# A minibinder against the Atp23 protease

The target was mitochondrial inner membrane protease Atp23 from Emericella nidulans: MPNSQTSNSQPQVSEKDVDTGFRKGDDTFTHWRNVFNILTGRMTDEGIEQFRVARDLRNEAADCKRCEDQRDYLLQWSPIIRYMSDSIRQLGGDLSSHNIYCRRCTNRKAGGFDPEYGILICANEMKDQGHLEDTMAHEMVHAYDHLRFKVDWTNNLRHAACTEIRASSLSGECRWAREFFRRGQWKLTQQHQECVRRRAVLSVMARPGCQDKGHAEKVVNEVWDSCFRDTRPFDEIFR

The starting binder was a miniprotein of 65 residues: MEKLESFSFGKGVRLTLYRYKVDGKNVYYIQARYSDEDIGTIFFWTKWSKNEKKVRRLYKRLVRR

Here is the predicted structure of the unmutated complex.
Amino acid sequence: MPNSQTSNSQPQVSEKDVDTGFRKGDDTFTHWRNVFNILTGRMTDEGIEQFRVARDLRNEAADCKRCEDQRDYLLQWSPIIRYMSDSIRQLGGDLSSHNIYCRRCTNRKAGGFDPEYGILICANEMKDQGHLEDTMAHEMVHAYDHLRFKVDWTNNLRHAACTEIRASSLSGECRWAREFFRRGQWKLTQQHQECVRRRAVLSVMARPGCQDKGHAEKVVNEVWDSCFRDTRPFDEIFR
Amino acid sequence: MEKLESFSFGKGVRLTLYRYKVDGKNVYYIQARYSDEDIGTIFFWTKWSKNEKKVRRLYKRLVRR
């Protein structure tokens, strides 16, 4: 039985859904509207992400083909990539085109390493061949470390910190040579160490069992001296 | 891999030019490193190419600084 009420509260008209400034569509007009909204500040952060996702979907085939071509080129010719591959093979591993995957990713990361499946490269996040080389080298250091001391990715934050320190330092991701050769400033070794430390802290923070940033910093500091000085496998060939 | 040239900037910084052979062909590789007894070694820059002239020109430009 419906109840009749004398009070008359009209529901508040809900606010319109927030307009991000992004317009869905593959046509040229919609593309230029989105670019215009970005350039004029009419697109929210969410709208910018929607634009990036749409672009990545549109470019997926080309991005992945370029990634695969460059991956294969680097596997063939890059001194760094060949040496890492050989070093991994000497430890009983195998990384080649068949387990280094180029994919579209949604997490804004460059790539990843999985002990079971190999290396993932996020083709849509690759800026150029040098960035791909750095990303491949980074993930190959993880593979090398896993083969060398059986990295416990799930339960051991010290293992995760150590391999990230090494991967970030040895891959060239914390590169500063341009500033050095331009300015002659030795302070840039501190910038390298700060870059590696920051990346390691962020990586540890992302792991299960990490409580907060302070916990990650403590773990990184505890393993820093041994892991940062450990330049294997490069200490044998590039001395 | 074969070391072709090396140059010390002092203060633990060294630039080295290498030749690396891949399937009978040469690849030229420049590595910059910093070494310190307390910190260890940092490989802070590299560049490589199959083009010998290009890499040697870059090496010469960098060591002139």

The site was mostly helical and rich in aromatic side chains. It took in a patch around target Trp77 and Pro79, a stretch from Arg175 to His192, and a region from Phe228 to Phe238. The binder, four strands followed by a helix, met it mainly through its strands and loops. Residues numbered above 65 are always the target's. All structures and binding effects were computed, and none was measured.

## The sheet facing target Phe238 and Trp176

The first mutant changed binder Gln31, which lay against target Phe238 from the third strand, to Ile. The substitution was worth a look because it left predicted binding unmoved, and the starting design remained the reference, meaning the best design so far. Ile31 touched the same ring, suggesting that the amide was dispensable.

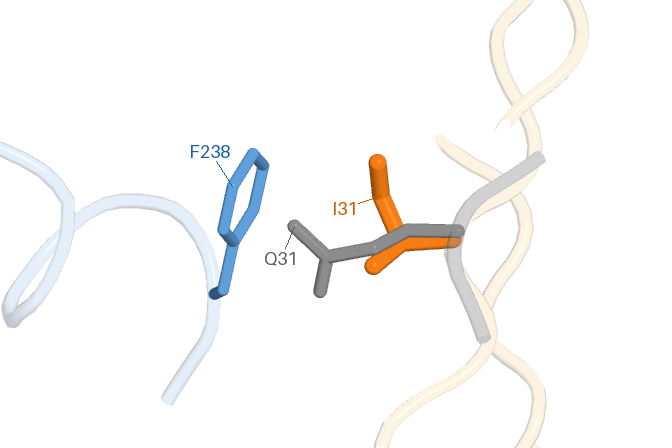
Gln31 to Ile beside target Phe238, with the old side chain gray, the new one orange and target residues blue. Throughout, dashed lines are the polar contacts of just the one model drawn; the discussion ignores those that don't recur across predictions.

Ile42 to Leu came with Arg65 to Tyr. Ile42, on the fourth strand, touched target His192 and Phe228, while the terminal Arg65 grazed Phe181. This mutant was a weaker predicted binder than the reference. Leu42 traded Phe228 for Thr189, Tyr65 reached Phe181 and Arg182, and binder Arg33 and Glu37 lost their hydrogen bonds to the target. Those losses may have outweighed the new packing.

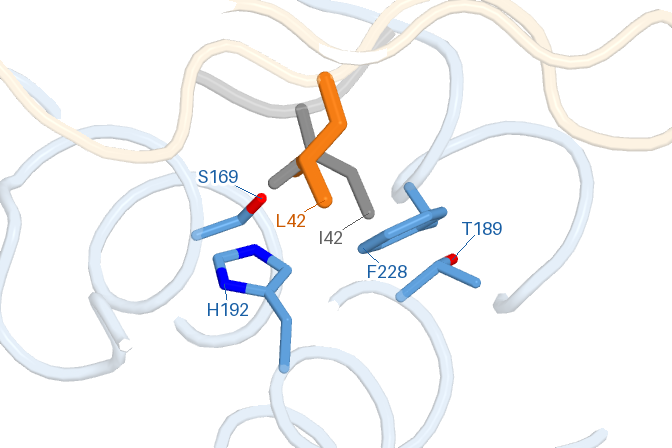
Ile42 to Leu among target Thr189, His192 and Phe228.

Next came Phe9 to Lys, Arg33 to Thr and Phe44 to Glu. Phe9, on the first strand, had touched target Phe180 and Phe181; Arg33 had hydrogen-bonded to the Phe238 backbone; and Phe44 had rested on Trp176 and Phe180. Together they pushed predicted binding upward, and this mutant became the reference. Lys9 kept Phe181 and Thr33 only brushed Trp176, but Glu44 lay along Arg175 and hydrogen-bonded to the backbone of Trp176 and Ala177. A carboxylate suits exposed amides near the start of a helix, which may have helped, although no substitution was tested alone.

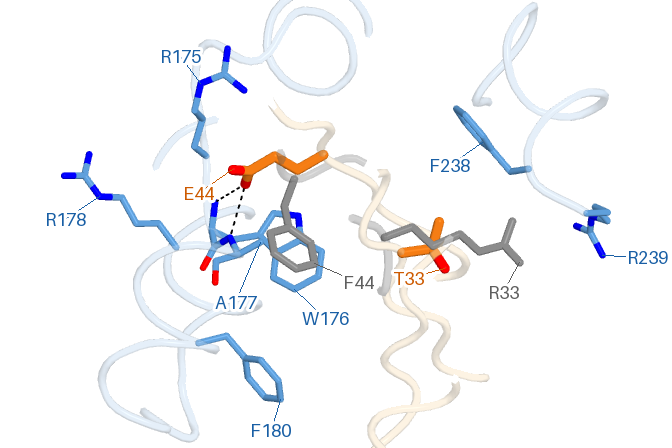
Phe44 to Glu and Arg33 to Thr, with target Arg175, Trp176, Ala177 and Phe238.

Gln31 to Ile was then paired with Phe43 to Ile. Both old residues touched target Phe238, and Phe43 also met Leu170 and Phe234. The pair was instructive because computed binding held level. Ile31 drew away from Phe238, whereas Ile43 kept both aromatic partners and made a backbone hydrogen bond to Arg175. A smaller hydrophobe apparently sufficed at position 43.

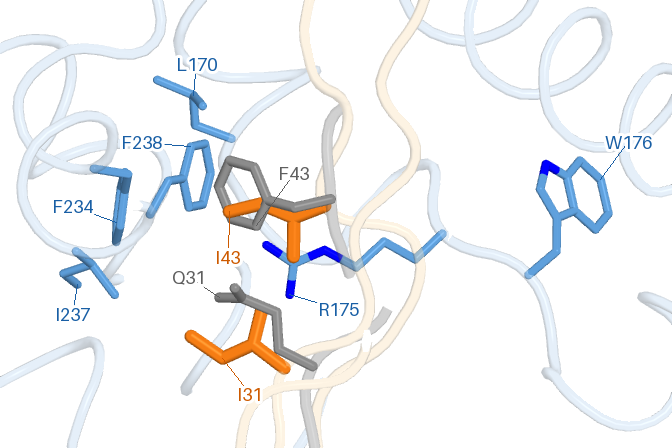
Phe43 to Ile and Gln31 to Ile, with target Arg175, Phe234 and Phe238.

Ala32 to Ile enlarged a third-strand residue touching target Trp176, while Lys60 to Glu altered a helix position with no lasting target contact. The mutant was a stronger predicted binder and replaced the reference. Ile32 spanned Trp176, Ala177 and Phe181, and Glu60 stayed clear of the target. Fuller hydrophobic packing seemed the likelier cause, though the charge reversal could have contributed.

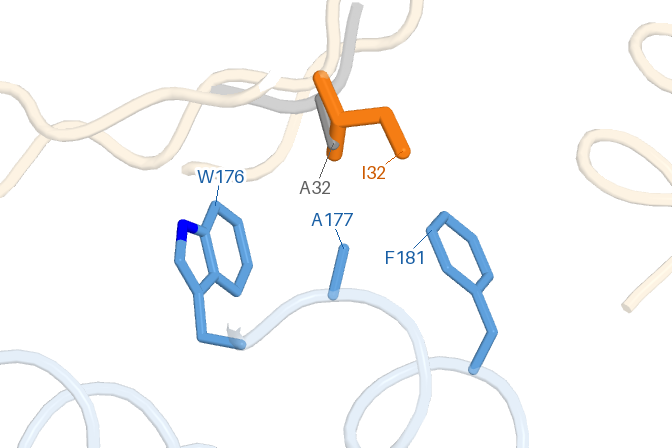
Ala32 to Ile beside target Trp176, Ala177 and Phe181.

## The fourth strand, its loops and the Pro79 patch

Ile42 to Ser, Glu44 to Phe and Trp48 to Tyr were made together. Ile42 now contacted target Trp176, Thr189, His192 and Phe228, and Glu44 held the Trp176 and Ala177 backbone. Trp48, in a loop, nestled against Tyr73 and Trp77 through Pro79 and hydrogen-bonded to Glu133. The combination drove predicted binding sharply downward. Ser42 scarcely reached the target, Phe44 lay on Arg175 and His192 without the backbone bonds, and Tyr48 lost Glu133. Several anchors had probably weakened at once.

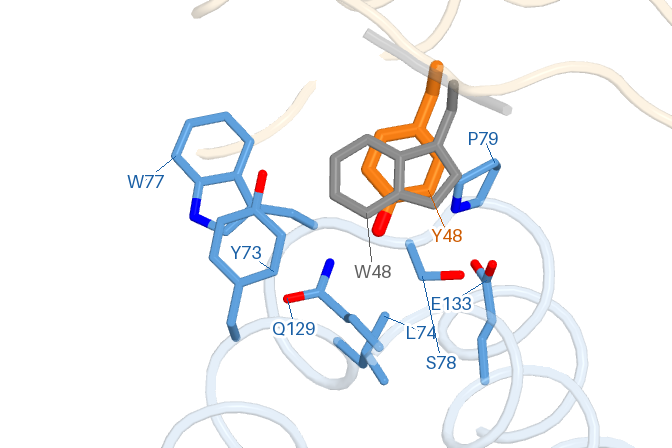
Trp48 to Tyr among target Tyr73, Trp77, Pro79 and Glu133.

Glu37 to Trp changed a loop residue whose backbone hydrogen-bonded to target Arg229. It deserved attention because so large a change left predicted binding about the same. The bond persisted, presumably because it needed no particular side chain.

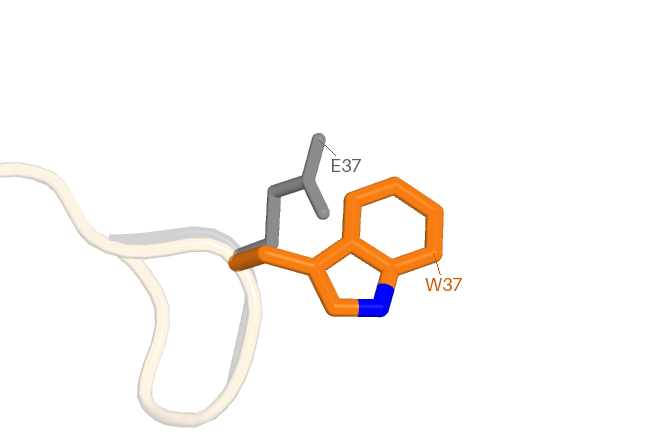
Glu37 to Trp, with no target residue near enough to be drawn.

Tyr29 to Phe removed a hydroxyl from a third-strand ring resting on target Pro79. The mutant was a slightly stronger binder in the model and became the reference. Phe29 kept the same contact. A less polar ring may suit proline, but the contacts offered no explanation.

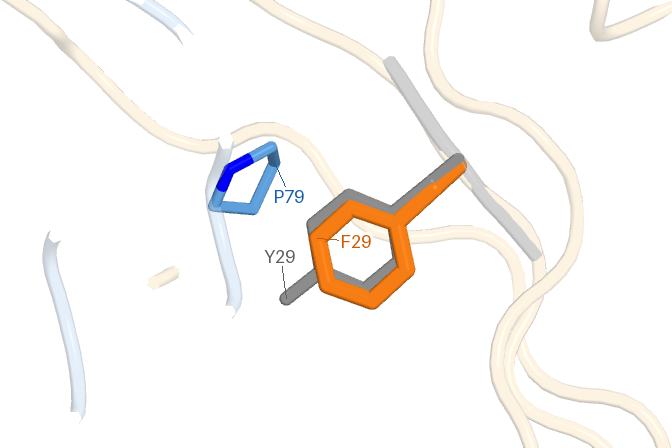
Tyr29 to Phe beside target Pro79.

Ile42 to Ser and Trp48 to Tyr returned with Glu44 retained, again altering the contacts around target His192 and Trp77. Basically, they pushed predicted binding nowhere. Ser42 kept only Trp176, and Tyr48 gave up Tyr73 and Glu133. The contrast with the earlier triple suggested that Glu44 cushioned these losses, although the backgrounds also differed at position 29.

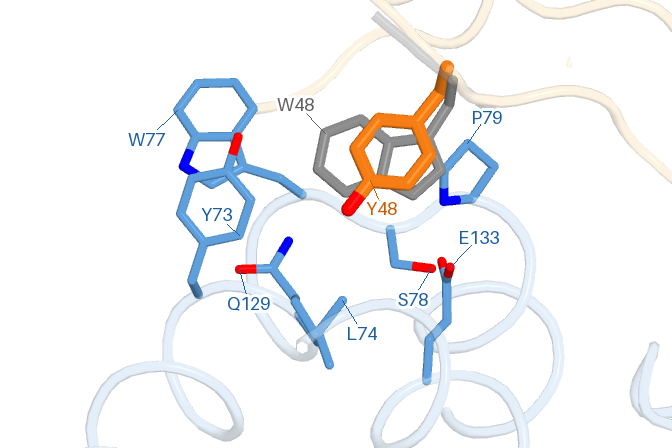
Trp48 to Tyr with target Tyr73, Trp77, Ser78, Pro79 and Glu133.

Ile39 to Asp, Ile42 to Ser and Phe43 to Tyr made the fourth strand more polar. Both isoleucines had touched target Phe228, Ile39 also met Gln193, and Phe43 sat among Leu170, Phe234 and Phe238. This set was notable because it severely impaired predicted binding. Asp39 hydrogen-bonded to Gln193 and Tyr43 to the Phe238 backbone, while Ser42 retained only His192. The new bonds probably could not repay the lost packing against Leu170, Phe228 and Phe234.

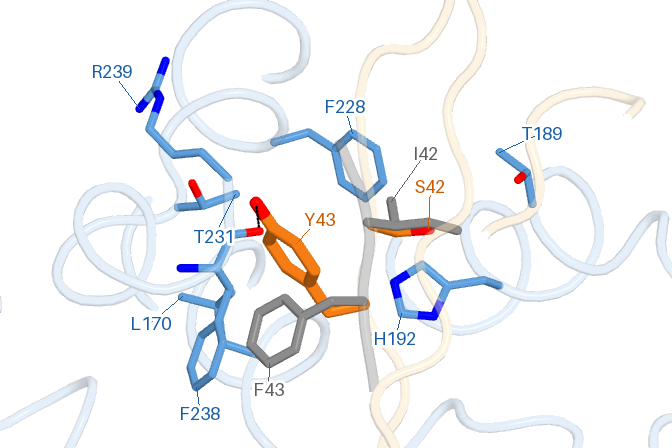
Phe43 to Tyr and Ile42 to Ser, with target Leu170, His192, Phe228 and Phe238.

## Around target Ile237

Tyr18 to Phe came with Arg57 to Lys. Tyr18, on the second strand, touched target Ile237 and hydrogen-bonded to its backbone; Arg57, in the helix, had no stable target partner. The mutant was comparable to the reference in predicted binding. Phe18 lost the bond and only skimmed Ile237, while binder Glu44 gained a salt bridge to Arg175. The hydroxyl's contribution seemed small or replaceable.

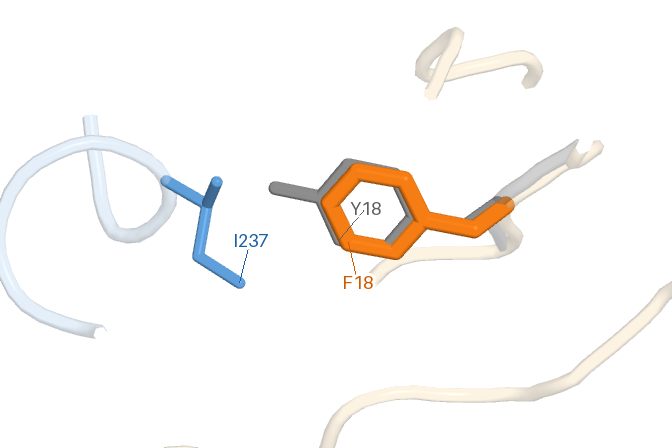
Tyr18 to Phe beside target Ile237.

Tyr20 to Arg, Trp45 to Arg and Trp48 to Tyr changed residues surrounding target Pro79. Tyr20 also touched Arg82, Trp45 reached Ile80, Phe234 and Ile237, and Trp48 lay against Trp77. They sent predicted binding far downward. The binder could not be placed reliably, so its new contacts were unknown. Putting charge into the nonpolar surroundings of Trp45 was one plausible cause.

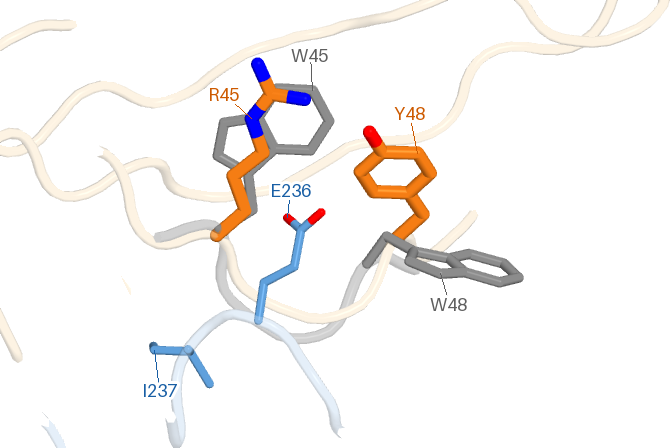
Trp45 to Arg and Trp48 to Tyr, with the old binder superposed on the new pose and target Glu236 and Ile237 drawn.

Ile32 to Tyr, Glu44 to Tyr and Trp45 to Leu replaced the residues engaging target Trp176 and Ala177, along with the indole bridging Pro79 and Ile237. They merited a look because they impaired computed binding. Tyr32 had no persistent contact, Tyr44 exchanged the backbone bonds for one to His192, and Leu45 touched only Phe238. Poorer fit at any of these positions could have been responsible.

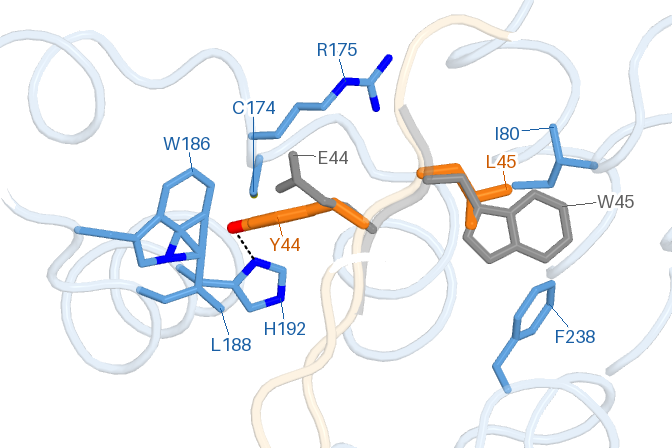
Glu44 to Tyr and Trp45 to Leu, with target Ile80, Arg175, His192 and Phe238.

Tyr18 to Phe was next combined with Phe43 to Ile, revisiting the bond to target Ile237 and the cluster of Leu170, Phe234 and Phe238. The mutant roughly matched the reference as a predicted binder. Phe18 again made little contact, and Ile43 swapped Leu170 for Thr231. Keeping Phe234 and Phe238 was apparently enough.

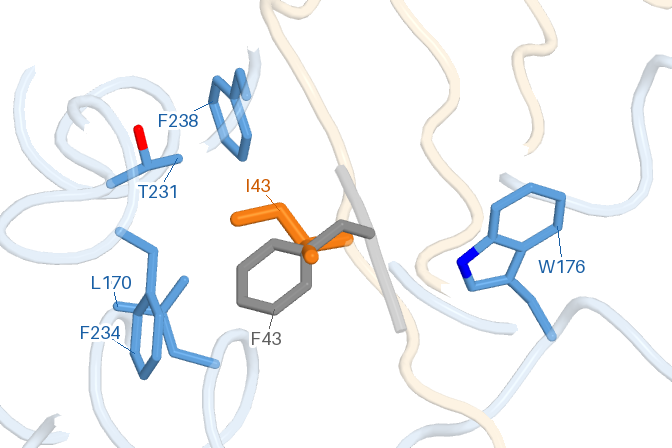
Phe43 to Ile among target Leu170, Thr231, Phe234 and Phe238.

## The edges near target Arg229 and Phe180

Leu15 to Thr, Asp38 to Glu and Gly40 to Tyr followed. Leu15, on the second strand, touched target Phe181, the Asp38 backbone hydrogen-bonded to Arg229, and Gly40 just reached that arginine. Predicted binding fell steeply. The binder shifted, Thr15 lost Phe181, Glu38 lost the bond, and Tyr40 lay against Thr189 and Phe228. A ring in place of glycine may have forced the move, though it was not tested separately.

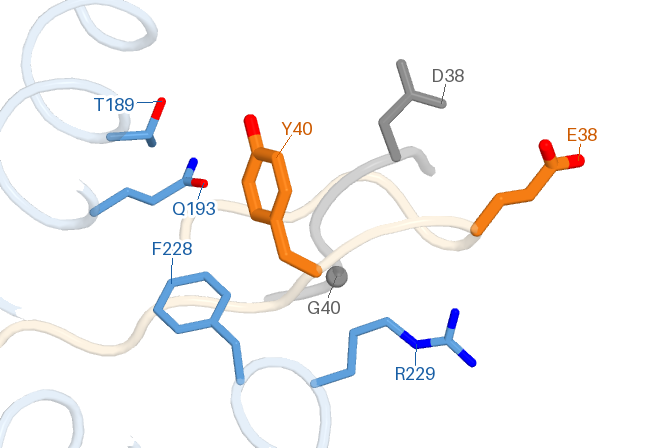
Gly40 to Tyr and Asp38 to Glu, with target Thr189, Gln193, Phe228 and Arg229.

Tyr20 to Thr, Glu37 to Pro and Glu44 to Phe altered, respectively, the contacts with target Pro79 and Arg82, the bond to Arg229, and the bonds to Trp176 and Ala177. The set was informative because predicted binding hardly moved. Thr20 kept Pro79, Pro37 kept its backbone bond, and Phe44 touched Arg175 and Ala177 without hydrogen bonding. Glu44 thus seemed dispensable here, perhaps offset by a new bond from binder Asp23 to target Gln76.

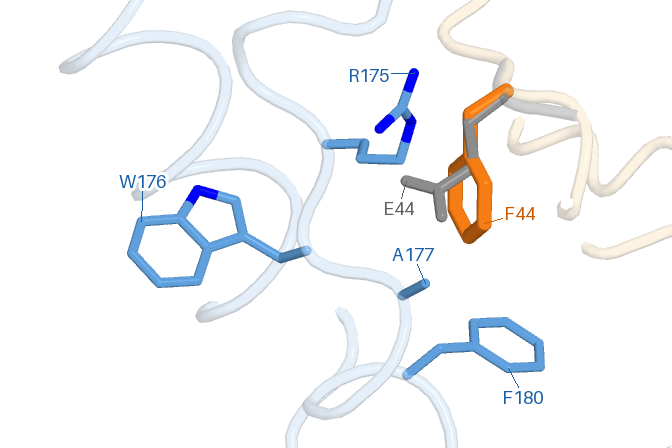
Glu44 to Phe beside target Arg175, Trp176, Ala177 and Phe180.

Val13 to Phe, Glu37 to Tyr and Ile42 to Tyr put rings at positions facing target Phe180, Arg229 and the His192 region, respectively. The mutant was predicted to bind comparably to the reference. Phe13 added Trp176 and Trp186, and Tyr37 kept the backbone bond. Tyr42 hydrogen-bonded to Trp176 but lost Thr189 and Phe228, so gains and losses may have cancelled.

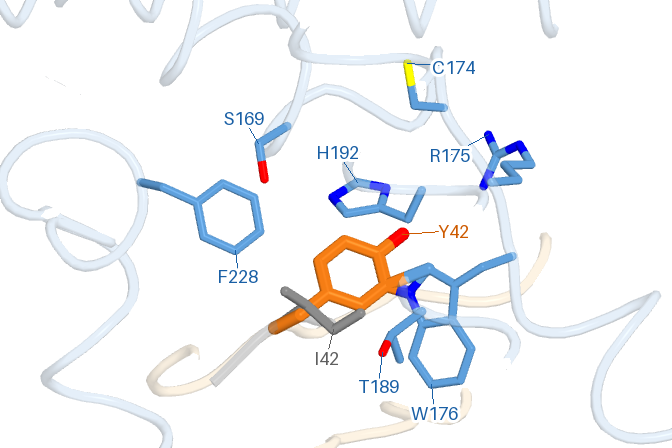
Ile42 to Tyr among target Trp176, Thr189, His192 and Phe228.

## The whole interface

The best design carried Phe9 to Lys, Tyr29 to Phe, Ala32 to Ile, Arg33 to Thr, Phe44 to Glu and Lys60 to Glu. It was predicted to bind far better than the start, with a confidently modelled interface.

Its sequence was: MEKLESFSKGKGVRLTLYRYKVDGKNVYFIQITYSDEDIGTIFEWTKWSKNEKKVRRLYERLVRR

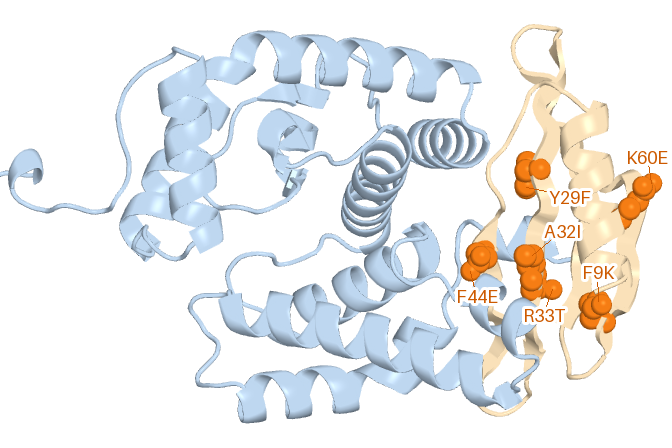
The final complex, with the target pale blue, the binder pale orange and side chains that differ from the start as orange spheres.

The predictions favored a largely hydrophobic sheet, with binder Ile32 against target Trp176 and Phe181, Phe29 on Pro79, and Trp45 bridging Pro79 and Ile237. Along the fourth strand they favored Ile39 near Phe228, Phe or Ile at position 43 against Phe234 and Phe238, and Glu44 facing the backbone of Trp176 and Ala177. Glu44 could be replaced in one setting, and Ile42 and Trp48 in another, but losing all three was very costly in the model. Binder positions 18, 31 and 37 tolerated the substitutions tried.

The changes to avoid were all seen only in combinations. The predictions disfavored a polar run at binder positions 39, 42 and 43, bulky rings at 32 or 40, and Arg or Leu in place of Trp45. Extra hydrogen bonds did not rescue the mutants that gave up much of this nonpolar packing.